User: An exposed methionine sits amid a nonpolar patch on an amidase from an unclassified Mycobacterium, and a 79-residue minibinder is modelled against that patch.

Target: MTRKHLVWLALGVLVLAGCSTSRPSAGVGAPSVSMSATAPAGPVSGNQVNIDEFAFVPLTLTVAAGTTVTWTNHDEEPHTVAASDGSFRSPGMGTGGTFSHTFSAPGKFDYICSIHPMMHGTVVVTS

Starting binder: QSFEEFLNSEEFRDFAELLRRRFGSVLSEEDFRRFYRNLARTYYRLYKLGKYSQIREFEEALSSPGALDYLEEYFRYYQ

Here is the predicted structure of the unmutated complex.
């Protein structure tokens, strides 16, 4: 991460530039506060995604245009939400951390955890 | 099986080799040790949860040309 490796990573910044405009949202929330998130994720409402056991639950969430979706991390590991099209990117969410994004236009929005790229999710936005 | 025992297990061997081959010369020795141990804990957790298909996806992602974007995100978190 130091000298020459940092320069090399900067050449690969294309993904970050597409996913983050100027400043990540304040999803740096208070991860230190959520030490008691040991219970499994509860039932999911129509606009919430729980992150548990390296999975986004539900895997596919369907909402109407104009809906604000909230992700909550229940894992001990930190996680992010990074849209494949670059339309949203959370900061790191510690245990109990949250991130919200409002979907204004219909479409299919695939995303991953950028720290754990095997974690996938989808938000389907209807008109 | 403890995490320290897992680090020397056959189950982890191929993943350990992948990390050394892909990232061992790209990072400083200190950064690689921290990166290596963190990813090993992720692998260990997935293994203990029985999420073997996710382990394979993780290995595939780390083997892809885009794996360098993963390094940038990892070190952004650990600033």
């Amino acid at each position: 991460m130091t000298r020459k490796h940092l320069v090399w990573l900067a050449l690969g910044v294309l993904v970050l530039a597409g996913c983050s405009t100027s400043r990540p949202s304040a999803g740096v929330g208070a991860p230190s506060v959520s030490m008691s998130a040991t219970a499994p994720a509860g039932p999911v409402s129509g606009n919430q995604v729980n992150i548990d056991e390296f999975a986004f639950v539900p895997l596919t969430l369907t909402v109407a245009a104009g809906t604000t979706v909230t992700w909550t991390n229940h894992d001990e590991e930190p996680h992010t939400v990074a849209a494949s099209d670059g339309s949203f990117r959370s900061p790191g969410m510690g245990t109990g951390g949250t991130f919200s994004h409002t979907f204004s236009a219909p479409g299919k929005f695939d995303y991953i955890c950028s720290i754990h790229p095997m974690m996938h999710g989808t938000v389907v936005v209807t008109s | 099986q403890s995490f320290e025992e897992f680090l020397n297990s056959e189950e982890f061997r191929d993943f350990a080799e992948l990390l050394r081959r892909r990232f061992g010369s790209v990072l400083s020795e200190e950064d690689f040790r921290r990166f290596y141990r963190n990813l090993a804990r992720t692998y260990y957790r997935l293994y203990k949860l029985g999420k073997y298909s996710q382990i394979r996806e993780f290995e595939e992602a780390l083997s892809s040309p885009g794996a360098l974007d993963y390094l940038e995100e990892y070190f952004r978190y650990y600033q």

How do they meet?

Reply: All structures and binding effects here are computed from models, not measured. Target Met118 lies against binder Leu46, Gln54, Glu57 and Phe58, and target Phe54 against binder Thr42, Arg45 and Leu46. Salt bridges join binder Arg45 to target Glu77, and binder Glu73 to target Arg89.

User: How would you characterise the impact of Ser63Ala on the bound state?

Reply: Its predicted stability is essentially unaltered. Neither serine nor alanine at this helix 4 position keeps contact with the target, though the pose shifts. The starting binder remains the current lead.

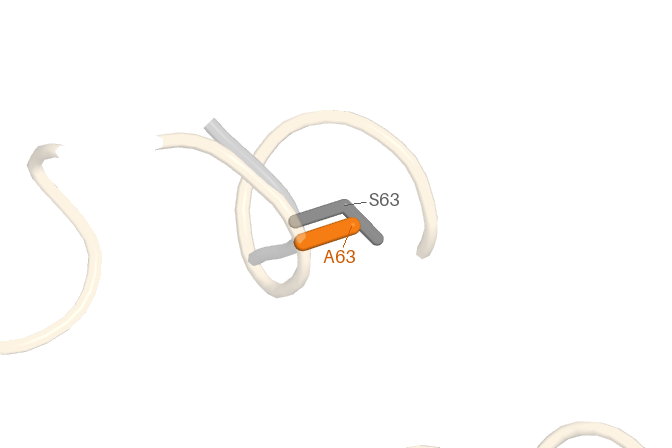
Ser63Ala, with the old side chain gray and the new one orange; target residues, blue in close-ups, are too distant to appear. Only one of the repeated predictions is pictured each time, with dashes for its possible hydrogen bonds; the text goes by what most predictions agree on, which may be fewer bonds.

User: Tell me if Arg45His+Arg76Asp compromises binding.

Reply: Yes, predicted binding is severely compromised. In helix 3, His45 still meets target Phe54 but loses arginine's salt bridge to target Glu77. Position 76, in helix 5, has no lasting contact either way. Binder Gln54 also loses its hydrogen bond to the target backbone, while binder Tyr74 gains contact with target Ile115. This trial cannot separate the mutations, and both are dropped.

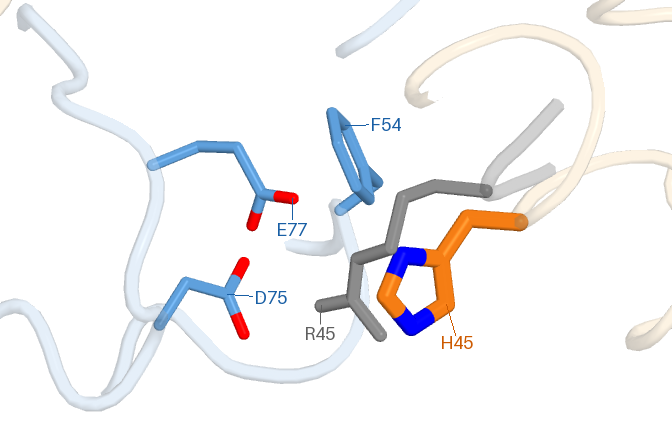
Arg45His beside target Phe54, Asp75 and Glu77.

User: What does Glu72Met+Phe75Ile do to the binder's affinity for the target?

Reply: Nothing meaningful; predicted affinity holds steady. Neither helix 5 position engages the target consistently, before or after. Binder Tyr74 reaches target Ile115 as binder Leu46 leaves target Met118, perhaps an even trade. The pair is not kept.

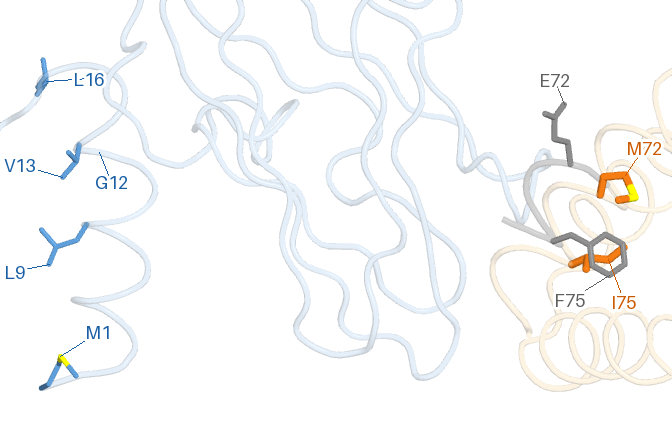
Glu72Met+Phe75Ile with target Met1, Leu9, Val13 and Leu16.

User: Say what Lys51Gln+Asp69Glu does to the interaction with the target.

Reply: It greatly loosens the modelled interaction and is discarded. Lys51, in a binder loop, rests against target Glu53 and hydrogen-bonds to its backbone, whereas glutamine only grazes that residue. Position 69, in helix 5, stays out of contact. Losing a long, positive side chain beside an acidic residue is the likelier cause, though that mutation is not isolated.

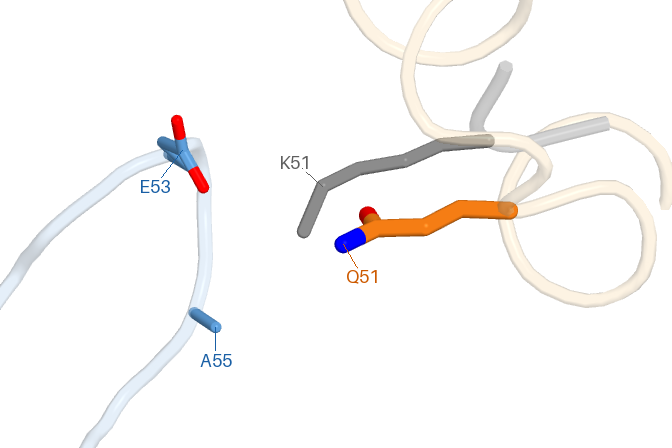
Lys51Gln near target Glu53 and Ala55.

User: How does Glu72Lys affect the bound state?

Reply: It is predicted to be about as stable. Neither charge finds a regular partner from this helix 5 position. Binder Leu46 slips off target Met118 without evident cost, and the current lead stands.

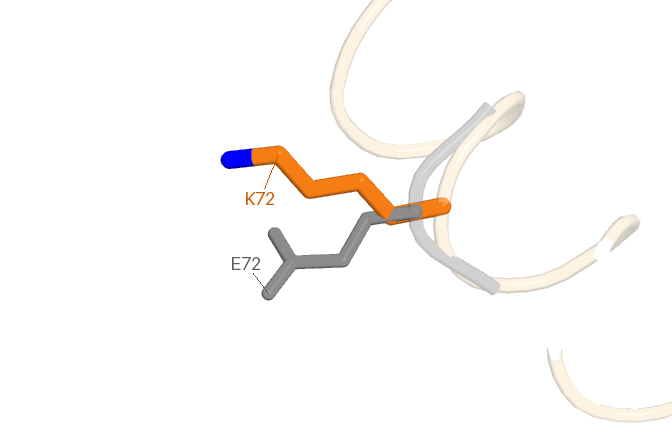
Glu72Lys, with the old binder overlaid on the new pose and no target residue in range.

User: Does Val26Ile compromise binding?

Reply: No, predicted binding is intact, though nothing is carried forward. Neither side chain holds onto the target from helix 2. In the shifted pose, binder Tyr70 loses its packing and backbone hydrogen bond with target Ile115, suggesting these are dispensable here.

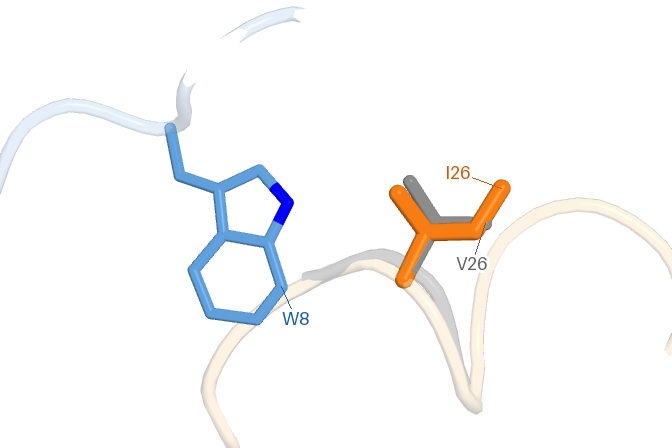
Val26Ile in overlay, near target Trp8.

User: What does Asn38Phe do to affinity?

Reply: It raises predicted affinity. Asn38, in helix 3, has no consistent partner, but phenylalanine reaches target Pro78 and Ile115. Its broad ring probably shields nonpolar surface that the small, polar amide leaves uncovered. The gain comes even though binder Tyr70 lets go of target Ile115, and this design becomes the current lead.

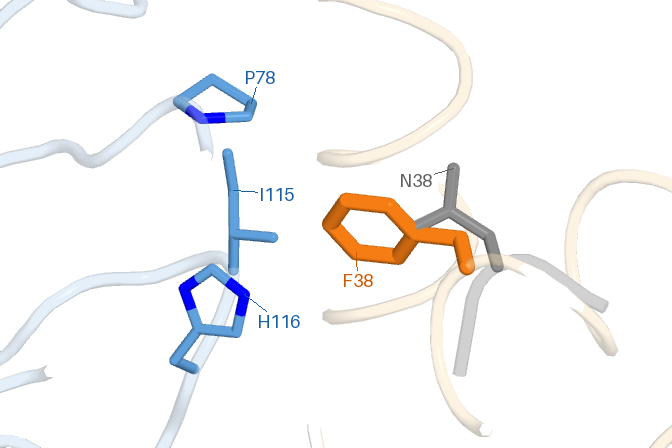
Asn38Phe with target Pro78, Ile115 and His116.

User: Say what Glu73Gln does to the interaction.

Reply: It loosens the predicted interaction sharply. Glu73, in helix 5, forms a salt bridge with target Arg89, hydrogen-bonds to target Ser114 and lies against target Ser114 and Ile115. Glutamine merely brushes Arg89 and Ser114. Because the two side chains are nearly the same size, the missing negative charge is the likely explanation. Glu73 stays.

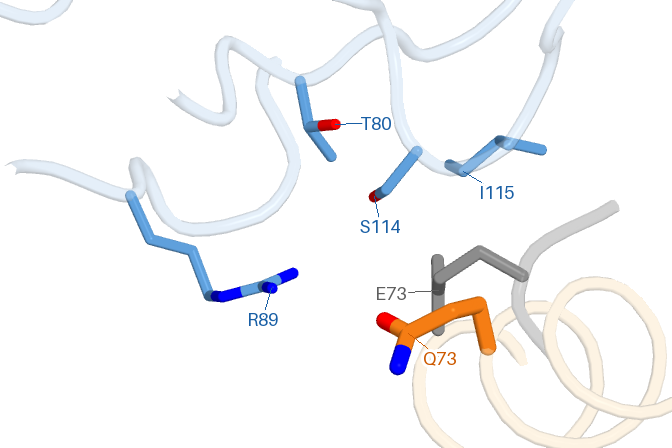
Glu73Gln among target Thr80, Arg89, Ser114 and Ile115.

User: How would you characterise the impact of Ala61Ile on the bound state?

Reply: The modelled bound state is stabilised. Both residues touch target Pro117 from helix 4, but the larger isoleucine plausibly covers the proline ring more fully. The pose also adjusts: binder Glu57 settles against target His120, and binder Tyr77 against target Ile115. Meanwhile, binder Thr42 leaves target Phe54, and binder Glu73 loses its hydrogen bond to target Ser114. Ala61Ile joins Asn38Phe in the current lead.

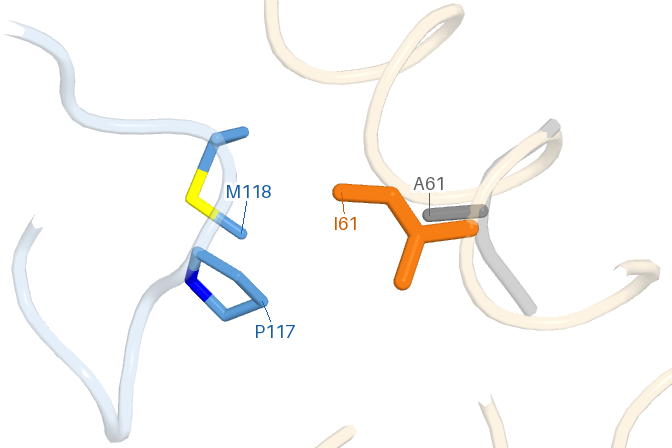
Ala61Ile in overlay, beside target Pro117 and Met118.

User: Tell me if Leu39Asn+Pro65Ser compromises binding.

Reply: It doesn't; it strengthens predicted binding, and both mutations enter the current lead. Neither position 39 in helix 3 nor position 65 in helix 5 maintains target contact, before or after. Binder Phe38 now meets target His116, so the benefit may come indirectly from how the helices sit. Neither mutation can be credited alone.

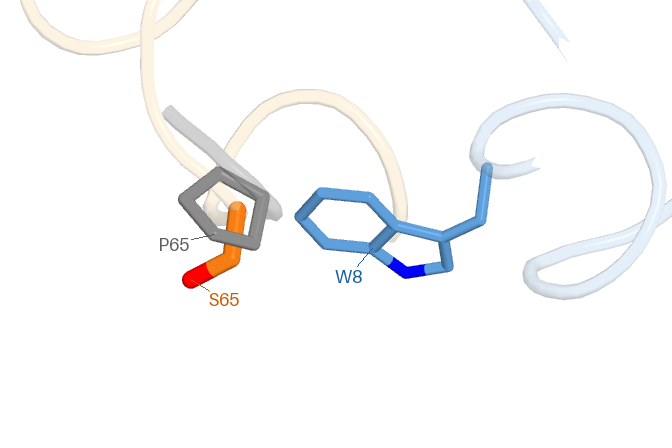
Pro65Ser in overlay, near target Trp8.

User: What does Glu17Ser do to affinity?

Reply: Computed affinity holds steady. This helix 2 position lies outside the interface with either residue, which probably explains why removing its charge matters little. The current lead is unchanged.

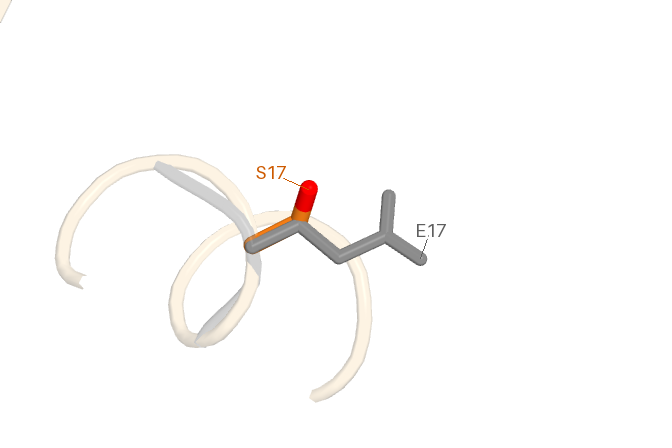
Glu17Ser in overlay, with no target residue close enough to show.

User: Say what Gln54Met does to the interaction.

Reply: Nothing notable; the interaction is expected to hold. Binder Gln54, in helix 4, hydrogen-bonds to the backbone of target Phe54 and Met118 and leans on the latter. Methionine gives up those bonds but nestles against target Phe54, Met118 and Met119. Nonpolar contact seems to compensate for the lost polar bonds. The current lead keeps glutamine.

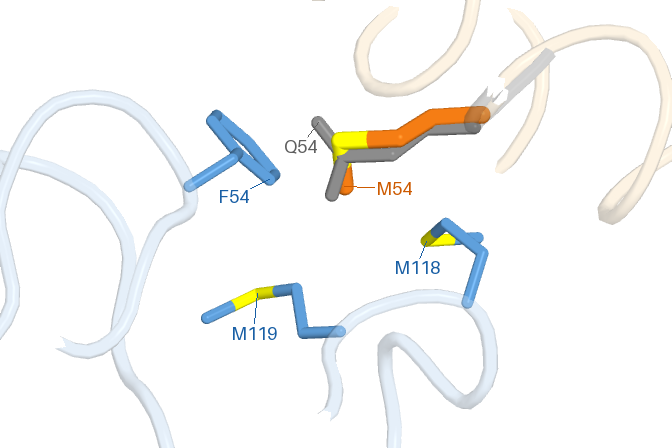
Gln54Met in overlay, with target Phe54, Met118 and Met119.

User: What is the impact of Tyr70Glu on the bound state?

Reply: The bound state is predicted to be strongly destabilised. In the current lead, this helix 5 tyrosine covers target Ile115 and Pro117, while glutamate makes only glancing contact with target Ser114. A carboxylate prefers water and is probably a poor substitute for a ring over such nonpolar surface. Tyr70 is retained.

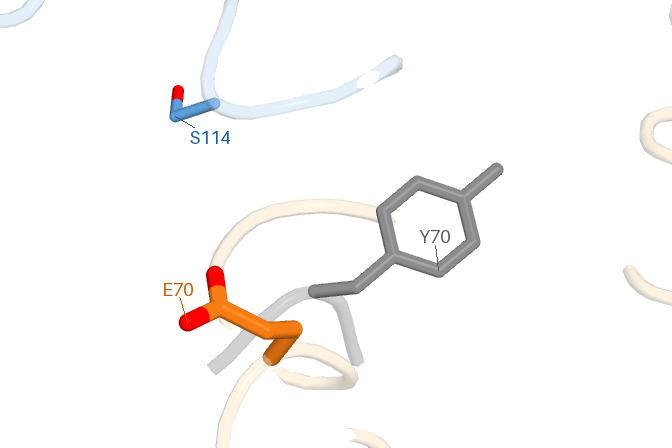
Tyr70Glu in overlay, near target Ser114.

User: Does Arg56Glu compromise binding?

Reply: No, modelled binding is intact. The pose moves, but neither residue at this helix 4 position has a persistent target partner, so the reversal breaks no direct contact. It is not adopted.

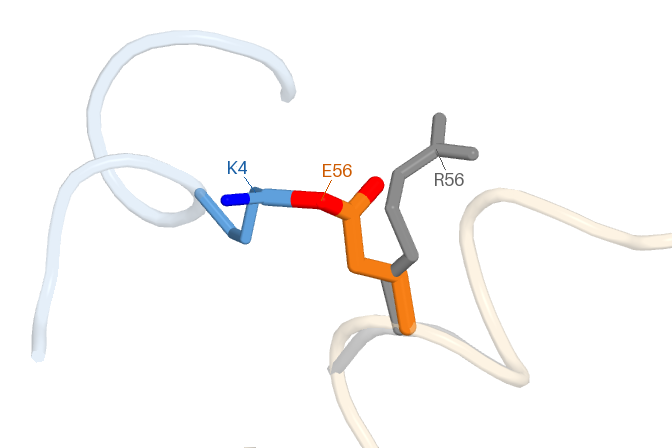
Arg56Glu in overlay, near target Lys4.

User: What does Val26Ile+Arg45Asn do to affinity?

Reply: Nothing meaningful, by prediction. In helix 2, position 26 trades faint contact with target Leu6 and Val7 for faint contact with target His5. In helix 3, Asn45 stays against target Phe54 and replaces the salt bridge to target Glu77 with a hydrogen bond, which may be an adequate substitute. Neither mutation is kept.

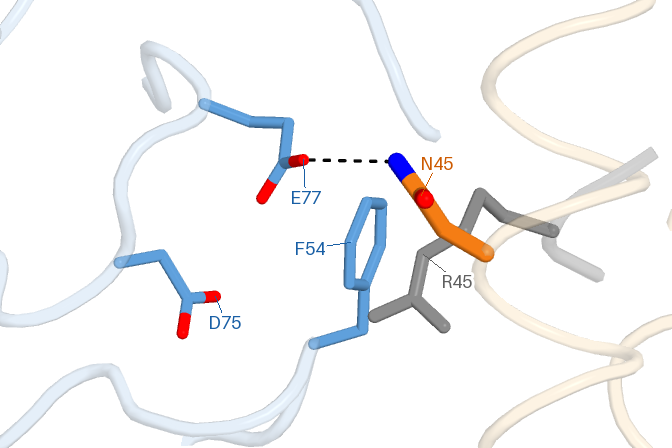
Arg45Asn beside target Phe54, Asp75 and Glu77.

User: Say what Glu72Lys does to the interaction in the current lead.

Reply: The predicted interaction holds, as it does in the starting binder. Glu72 now skims target Arg3 from helix 5, and lysine has no regular contact. So marginal an encounter apparently contributes little, and glutamate stays.

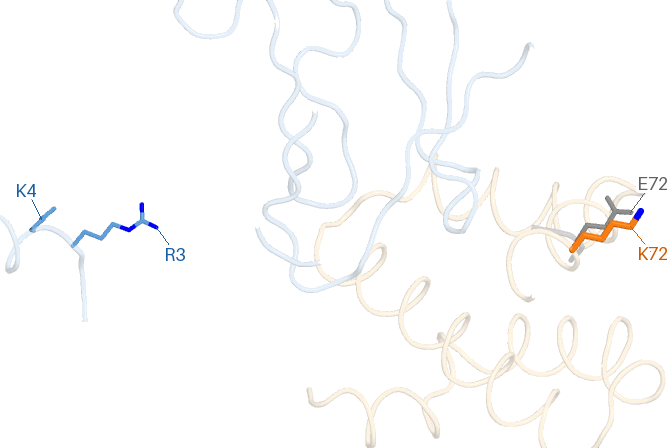
Glu72Lys near target Arg3 and Lys4.

User: How would you characterise the impact of Arg45His alone on the bound state?

Reply: Its computed stability is about the same, so the current lead stands. Like arginine, histidine lies against target Phe54 and Glu77 from helix 3, but it holds Glu77 through a hydrogen bond instead of a salt bridge. That link is absent in Arg45His+Arg76Asp. The large loss in that trial could therefore reflect Arg76Asp, the different binder background or the combination.

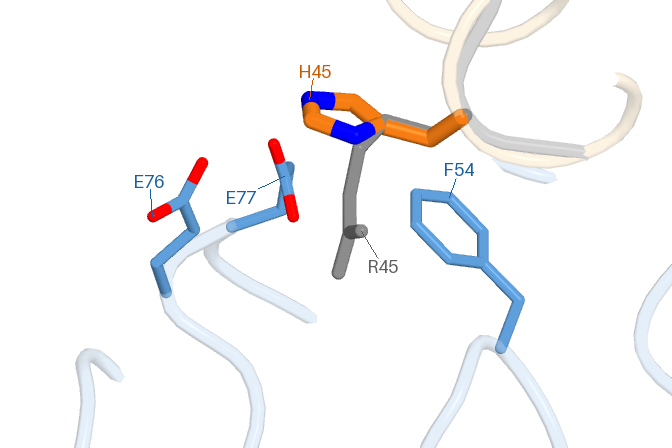
Arg45His in overlay, with target Phe54, Glu76 and Glu77.

User: Which design is best overall?

Reply: The one carrying Asn38Phe+Leu39Asn+Ala61Ile+Pro65Ser. It is predicted to bind far better than the starting binder, and its interface is modelled with confidence.

Final binder: QSFEEFLNSEEFRDFAELLRRRFGSVLSEEDFRRFYRFNARTYYRLYKLGKYSQIREFEEILSSSGALDYLEEYFRYYQ

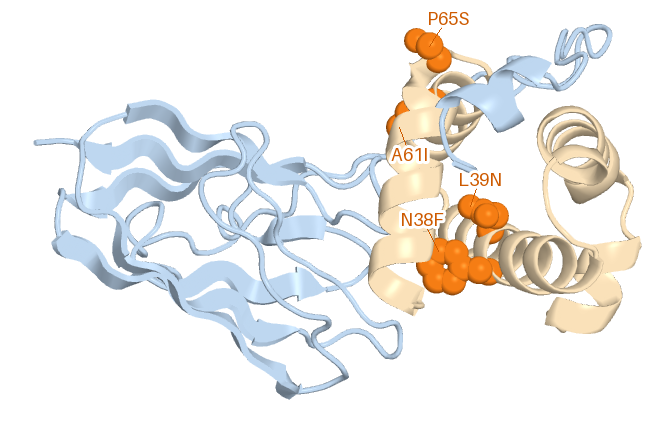
The final complex, with the target pale blue, the binder pale orange and the side chains that differ from the start as orange spheres.

User: What does this target want from a binder?

Reply: The predictions favor generous nonpolar cover over the target loop from Ile115 to Met118. Binder Phe38 supplies a ring against Ile115 and His116, and binder Tyr70 another against Ile115 and Pro117. Binder Ile61 adds branched bulk at target Pro117, while binder Leu46 and Phe58 meet target Met118. Binder Tyr77 extends the cover to target Pro78, Thr80 and Gly92.

Around that patch, they favor a negative charge at binder position 73 for target Arg89, and probably lysine at binder position 51 for target Glu53. Binder position 45 accepts arginine, histidine or asparagine in the models where it both touches target Phe54 and keeps a polar link to target Glu77. Binder position 54 works through either glutamine's hydrogen bonds or methionine's packing. Binder Asn39 and Ser65 are favored as a pair, for reasons the contacts leave uncertain.

The predictions argue against neutralising binder Glu73, replacing binder Tyr70 with an acid and, less certainly, losing the links to target Glu53 and Glu77. Most mutations away from the interface leave expected binding where it is.